The target is the bacterial medium/long-chain acyl-CoA thioesterase YigI.

Target sequence: MDAKYQEFLMGDFSQGFTKYIGMEAVSSSDGKFESRMVITENHRQQDGFVHAGAVSTLADHTAGYSAFTLAGEENQILTIEFKINFLAPAHGDSLVCRSEVIRSGRKIMVTESRVYDVNGGEEKMTALAIFTMAVVPKKELVR

Starting minibinder sequence: SDNLTPEERARDNRVFVEALQVVIRRAREAGQSEASVQESADEIVGYVAGAPWANPELMAGLRQVMREAGLKVHN

Predicted starting complex, target first:
Amino acid sequence: MDAKYQEFLMGDFSQGFTKYIGMEAVSSSDGKFESRMVITENHRQQDGFVHAGAVSTLADHTAGYSAFTLAGEENQILTIEFKINFLAPAHGDSLVCRSEVIRSGRKIMVTESRVYDVNGGEEKMTALAIFTMAVVPKKELVR
Amino acid sequence: SDNLTPEERARDNRVFVEALQVVIRRAREAGQSEASVQESADEIVGYVAGAPWANPELMAGLRQVMREAGLKVHN
């Protein structure tokens, strides 16, 4: 991945909705993307845990950007299916997500997101997600 | 047709087969139920079956992965 494209992805990660909910790009390399999200009361469900929707959104968005590092600017990444396992409740100061492309092809990628609950600087895995993603040339999406 | 050489098509087919294998393995390692694993495999195979670039060799390979993994093969 060239440095110009890497810079673009890092800047592109947090816009509109993802910026609104506080997602931030932390680092990226070929097949890998790391993100974080500072937790506010707006992320919390009625019992004070981080809402599963916030966890899931972070996992999906970060996984997609890990795939973009390999797919290139000419392609779109679309999720075919995924499963997420909520391993522990999240109630910390922030979330960190580390995503990685496990298998890469011209038309399909498999990615994995590991989401960590960060509390006083200590990380504990709160979720693990596995995504199957289609790689589709952007020109084929014009309708 | 996808304009691939036979070698390129075989390579693409192998990557799809390997992707399904990885999803099944990682899902089981993550502790997902067999029903959940079956559902993921069915969604992946269904997506490929509906694609304009699908081919009989690819479909046979994907179904073989499911059989070897002990999953139900539909159709």
């Amino acid at each position: 991945m060239d440095a110009k494209y890497q810079e673009f992805l890092m800047g592109d990660f947090s816009q509109g909705f993802t910026k609104y909910i506080g997602m931030e790009a932390v680092s990226s390399s070929d097949g890998k993307f790391e993100s974080r999200m500072v937790i506010t009361e707006n992320h919390r469900q009625q019992d004070g845990f981080v809402h599963a929707g916030a966890v899931s959104t972070l996992a999906d968005h970060t996984a997609g950007y890990s795939a973009f590092t390999l797919a290139g600017e000419e392609n779109q990444i679309l999720t075919i299916e995924f499963k997420i396992n909520f391993l522990a409740p999240a109630h910390g100061d922030s979330l960190v997500c580390r995503s990685e492309v496990i298998r890469s092809g011209r038309k399909i990628m498999v990615t994995e997101s590991r989401v960590y609950d960060v509390n006083g600087g200590e990380e504990k895995m709160t979720a693990l997600a596995i995504f199957t993603m289609a790689v589709v040339p952007k020109k084929e999406l014009v309708r | 047709s996808d304009n691939l050489t036979p070698e390129e098509r075989a390579r693409d087919n192998r990557v799809f087969v390997e992707a399904l294998q990885v999803v099944i393995r990682r899902a089981r390692e993550a502790g997902q139920s067999e029903a959940s694993v079956q559902e993921s495999a069915d969604e992946i195979v269904g997506y490929v079956a509906g694609a304009p670039w699908a081919n009989p060799e690819l479909m046979a390979g994907l179904r073989q992965v499911m059989r070897e993994a002990g999953l139900k093969v539909h159709n």

All structures and effects here are computed rather than measured, with each outcome drawn from a comparison of predicted interfaces.

The first trial, D12->R, is predicted to diminish binding greatly. In the binder's first helix, D12 forms salt bridges with target R106 and K107. Arginine puts a positive charge beside these basic residues, and repulsion is a likely reason that the variant cannot be placed reliably on the target. The starting design remains the parent sequence.

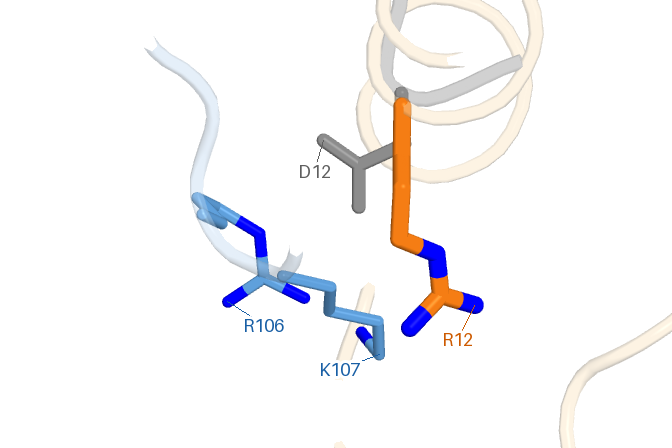
D12->R laid onto the parent pose, with the old side chain gray, the new one orange, and target R106 and K107 blue. Only one of the repeated predictions is pictured each time, with dashes for its possible hydrogen bonds; a bond that most other predictions lack is treated as absent in the text.

A27->L comes out far ahead in the prediction. The alanine, also in the first helix, only grazes target I130, whereas leucine packs against both I130 and K83. The larger hydrophobic side chain probably fills space that a methyl group leaves empty. This variant becomes the parent sequence.

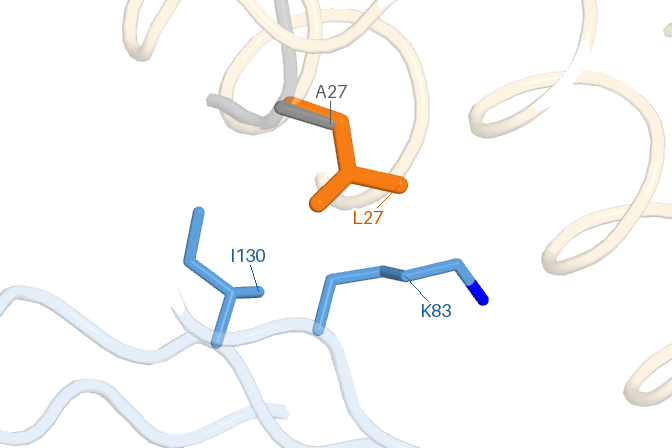
A27->L beside target K83 and I130.

With V22->W + S36->Q + Y47->Q, predicted binding falls sharply. In the parent, binder V22 rests on target I102, binder S36 skims target K83, and binder Y47 covers target I80 and A134. The variant has no dependable bound arrangement and is set aside. Crowding by tryptophan or loss of the tyrosine ring could be responsible, but the effects cannot be separated.

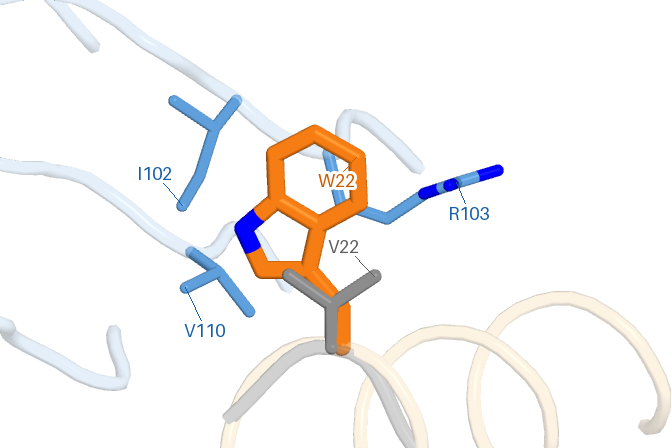
V22->W overlaid on the parent pose near target I102, R103 and V110.

Y47->D alone finishes far behind in the prediction. In the binder's second helix, a short, charged side chain replaces the ring lying on target I80 and A134, and the docking becomes uncertain. This nonpolar patch would presumably offer a carboxylate little in return for shedding water. Y47 stays.

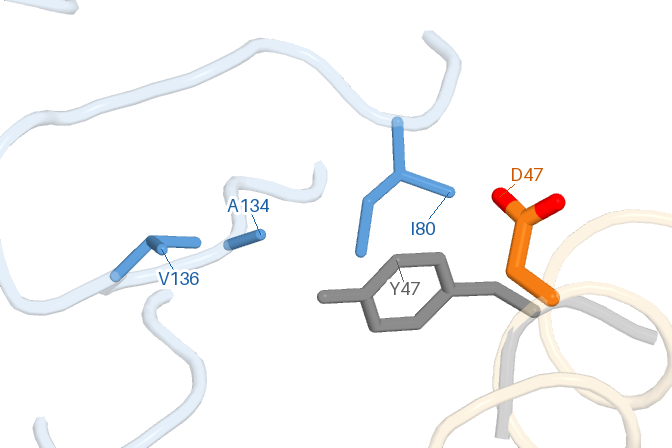
Y47->D on the parent pose, with target I80, A134 and V136.

F16->Y + L27->I + Q32->T is predicted to boost binding. Binder Y16 keeps the phenylalanine's packing on target K107 and I108, reaches G105, and hydrogen-bonds to the K107 backbone. Binder I27 still meets target K83 and I130, while binder T32 preserves the loop's contacts with target K83 and N85. The added hydrogen bond may help, although contacts also shift elsewhere and no substitution is isolated. All three enter the parent sequence.

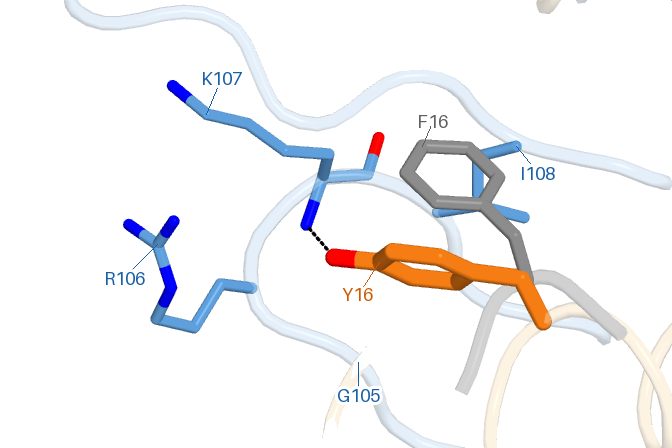
F16->Y alongside target G105, R106, K107 and I108.

W53->D greatly diminishes predicted binding and is not kept. The tryptophan extends from a binder loop to lie against target K107 and I108; with aspartate, no convincing complex emerges. An acid might seem a good partner for lysine, but the result suggests that covering the lysine's hydrocarbon stem and nearby nonpolar surface matters more here.

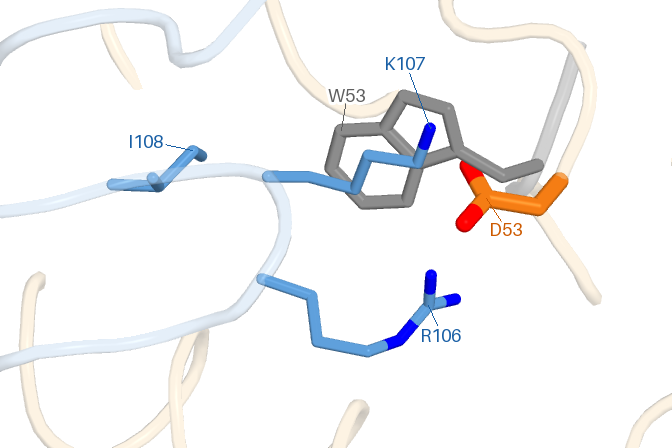
W53->D superimposed on the parent pose by target R106, K107 and I108.

The prediction puts V22->R + A30->R + I44->L far behind the parent sequence. Beforehand, binder V22 contacts target I102 and R103, binder A30 meets target N85, and binder I44 lies on target E81 and T132. Afterward, the binder's placement is unresolved. An arginine at position 22 could be repelled by target R103, though either accompanying substitution could also contribute.

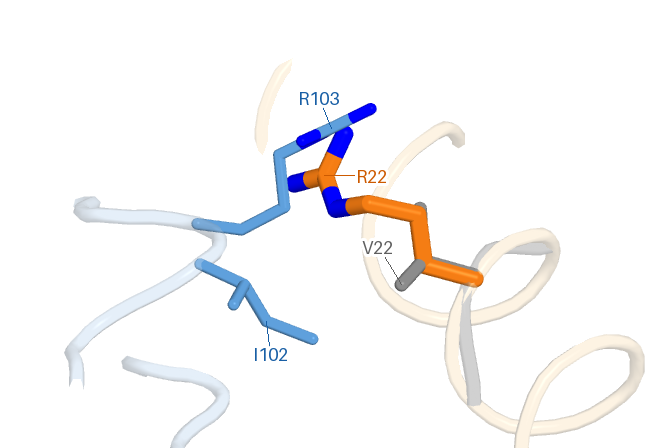
V22->R on the parent pose, next to target I102 and R103.

For D12->V + Y16->V + E43->K, the result is a large predicted loss of binding, with no trustworthy docked structure. The substitutions remove the acid paired with target R106, the phenol bonded to the target K107 backbone, and the glutamate lying against target E81. They also make the binder more positive, which may suit the target's basic loop poorly. The parent sequence stands.

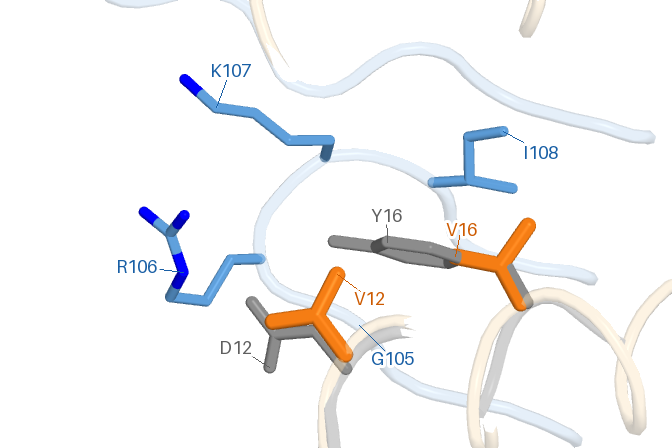
Y16->V and D12->V laid onto the parent pose along target G105 through I108.

V15->E comes out far behind in the prediction and is dropped. Valine only brushes target S104 and G105, and glutamate is just as loosely engaged with target R103, G105 and R106. Binder E18 gains a salt bridge to target R103, but binder L4, Y16 and V22 each lose some packing. In this background, the glutamate seems to disturb its neighbors without securing a hold of its own.

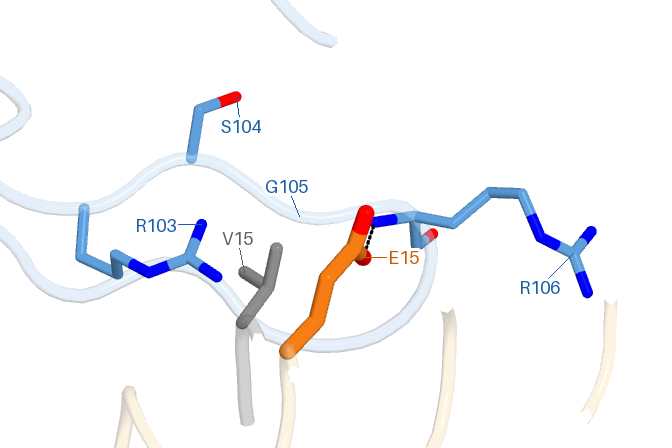
V15->E near target R103, S104, G105 and R106.

On its own, I44->L is predicted to diminish binding severely. Leucine retains the contact with target T132 but gives up that with E81. Binder S40 loses its hydrogen bond to target K83 and binder A30 its packing on target N85, although binder Y47 gains target I108. Since the two side chains are isomers, shape probably explains the difference. I44 is retained.

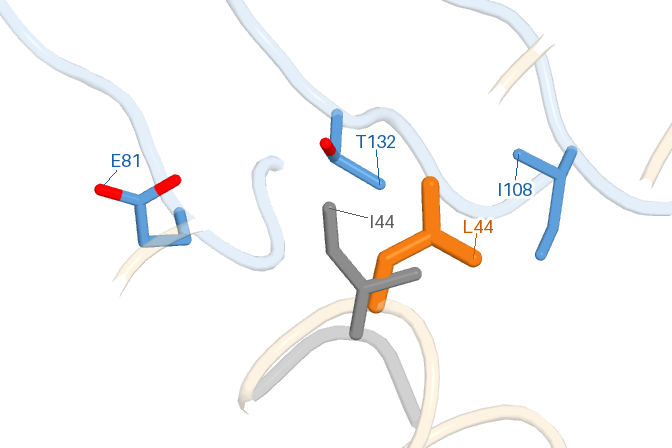
I44->L with target E81, I108 and T132.

L4->R + E39->Q + Y47->F trails the parent sequence by a wide margin in the prediction. Binder position 4 no longer packs against target R106, and neutral Q39 cannot maintain the salt bridge to target K83, which also loses its packing with binder T32. Binder F47 still covers target I80 and A134 and adds I108. The charge changes are therefore the likelier cause, though the missing hydroxyl cannot be excluded.

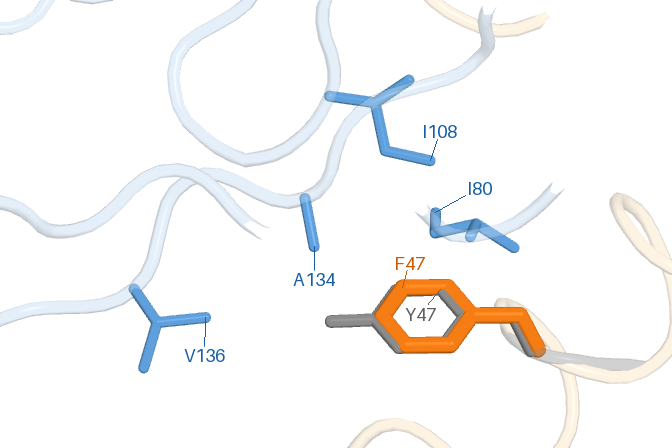
Y47->F among target I80, I108, A134 and V136.

L4->A + Y16->F + T32->K is expected to diminish binding, and the parent sequence is unchanged. Alanine scarcely reaches target R106, and phenylalanine loses both the contact with target G105 and the hydrogen bond to the K107 backbone. Binder K32 hydrogen-bonds to target N85 and the I84 backbone but leaves K83. Binder I27 and I44 also lose some packing, so the new contacts apparently fail to cover the cost.

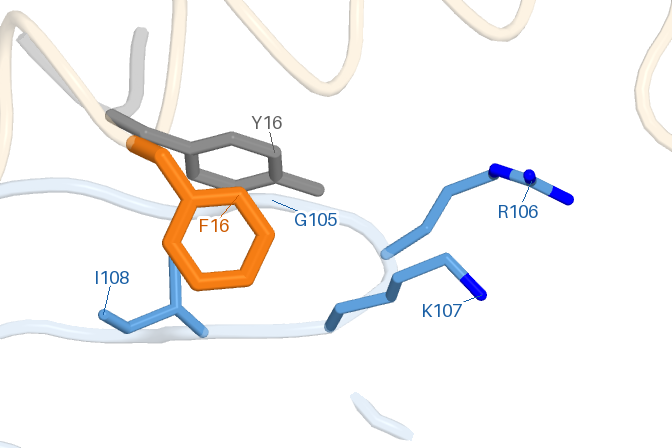
Y16->F beside target G105, R106, K107 and I108.

V15->E + Y16->I + T32->Q comes out ahead in the prediction and becomes the parent sequence. Binder E15 now packs on target G105 and hydrogen-bonds to the R106 backbone. Binder I16 keeps only the packing on target K107, and binder Q32 makes the same contacts as threonine. Nearby, binder E18 pairs with target R103 and binder V22 gains target V110. Because V15->E alone fares so poorly, context evidently matters: the smaller residue at position 16 may let the glutamate settle against the target loop.

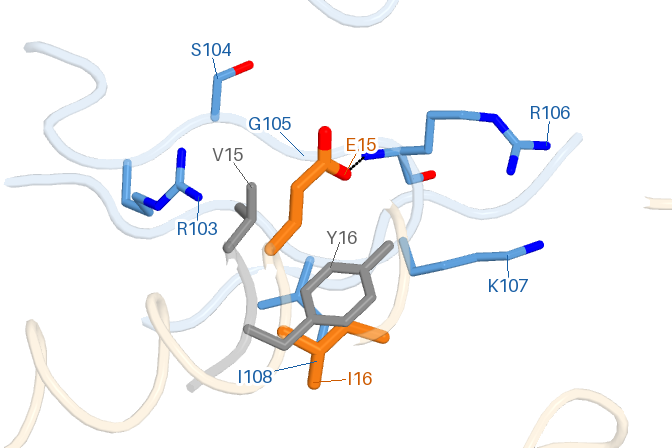
Y16->I and V15->E along target R103 through I108.

E15->D + E18->D + W53->F leaves predicted binding about level, so it is not carried forward. Binder D15 stays on target G105 and trades the R106 backbone hydrogen bond for packing and a salt bridge with R103. Binder D18 keeps its own bridge to that arginine, and binder F53 lies on target K107 as tryptophan does. In this combination, shorter acids and a smaller ring appear adequate.

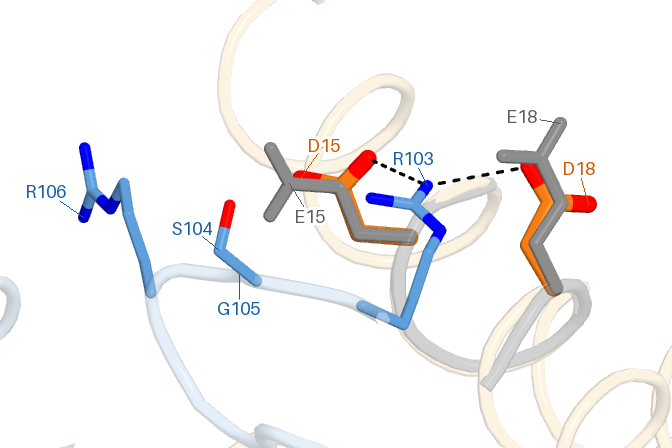
E15->D and E18->D facing target R103, S104, G105 and R106.

The prediction for L4->E + E43->Y + Y47->S is roughly a tie, and the parent sequence is kept. Serine gives up most contact with target I80 and A134, but binder Y43 now reaches I80 as well as E81 on the target. Binder E4 turns a marginal contact with target R106 into a salt bridge. These gains plausibly offset the missing ring, with position 43 supplying an aromatic side chain from one helical turn away.

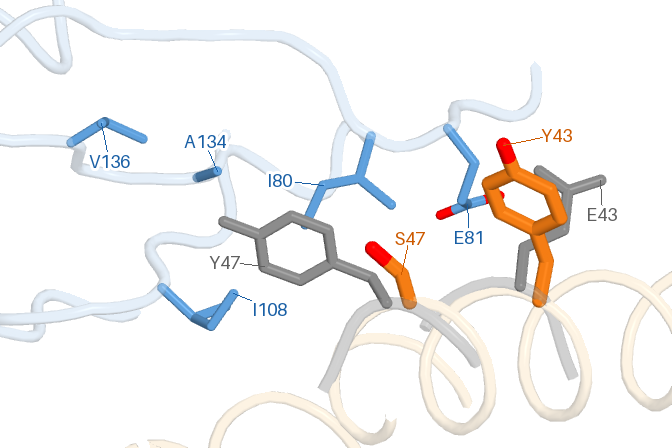
E43->Y and Y47->S with target I80, E81, I108, A134 and V136.

D12->P + E15->M + E43->D is predicted to diminish binding drastically, leaving no well-defined binding mode. The binder loses the acids that engage the side chain and backbone of target R106, and its side chain against target E81 is shortened. Proline may also distort the first helix, but the share of each substitution is unknown.

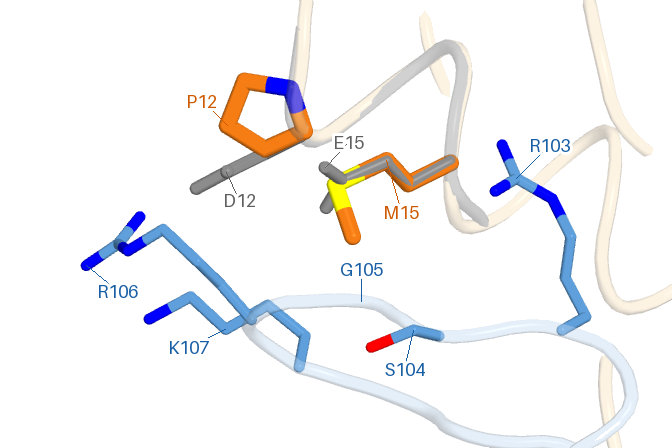
E15->M and D12->P overlaid on the parent pose near target R103 through K107.

The best design of the series comes from the V15->E + Y16->I + T32->Q trial. It differs from the start by V15->E + F16->I + A27->I and comes out far ahead of it in the prediction, with a confidently modelled interface.

Final sequence: SDNLTPEERARDNREIVEALQVVIRRIREAGQSEASVQESADEIVGYVAGAPWANPELMAGLRQVMREAGLKVHN

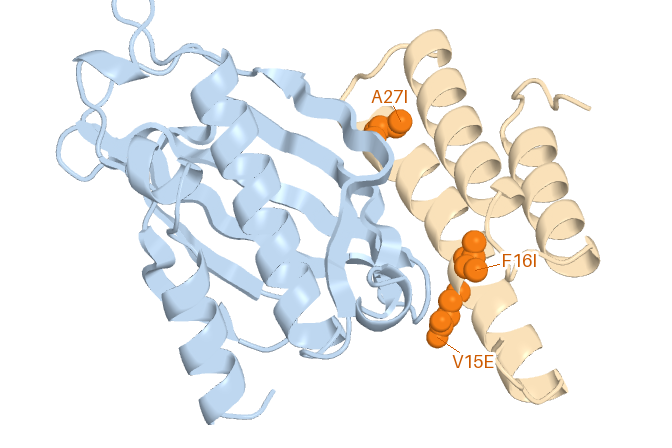
The whole final complex, with the target pale blue, the binder pale orange and the side chains that differ from the start as orange spheres.

Against YigI, the predictions favor a binder that lays hydrophobic side chains on the target's strands and offers acids to its basic residues. Binder position 27 does best with leucine or isoleucine against target K83 and I130. Binder V22 and V23 cover the patch around target I102 and V110, and position 44 prefers isoleucine over target E81 and T132. An aromatic ring is favored near target I80, from binder position 47 or perhaps 43, and another against target K107, from position 53.

The favored polar contacts join binder D12 to target R106, an acid at binder position 18 to target R103, binder R26 to target E112, and binder Q32, E39 and S40 to the target strand bearing E81, K83 and N85. Binder positions 15 and 16 are best chosen together, since E15 fares well in a design with I16 and Q32 but poorly with Y16 and T32. The predictions argue against arginine at position 12, aspartate at 47 or 53, leucine at 44, and a side chain as small as alanine at 27.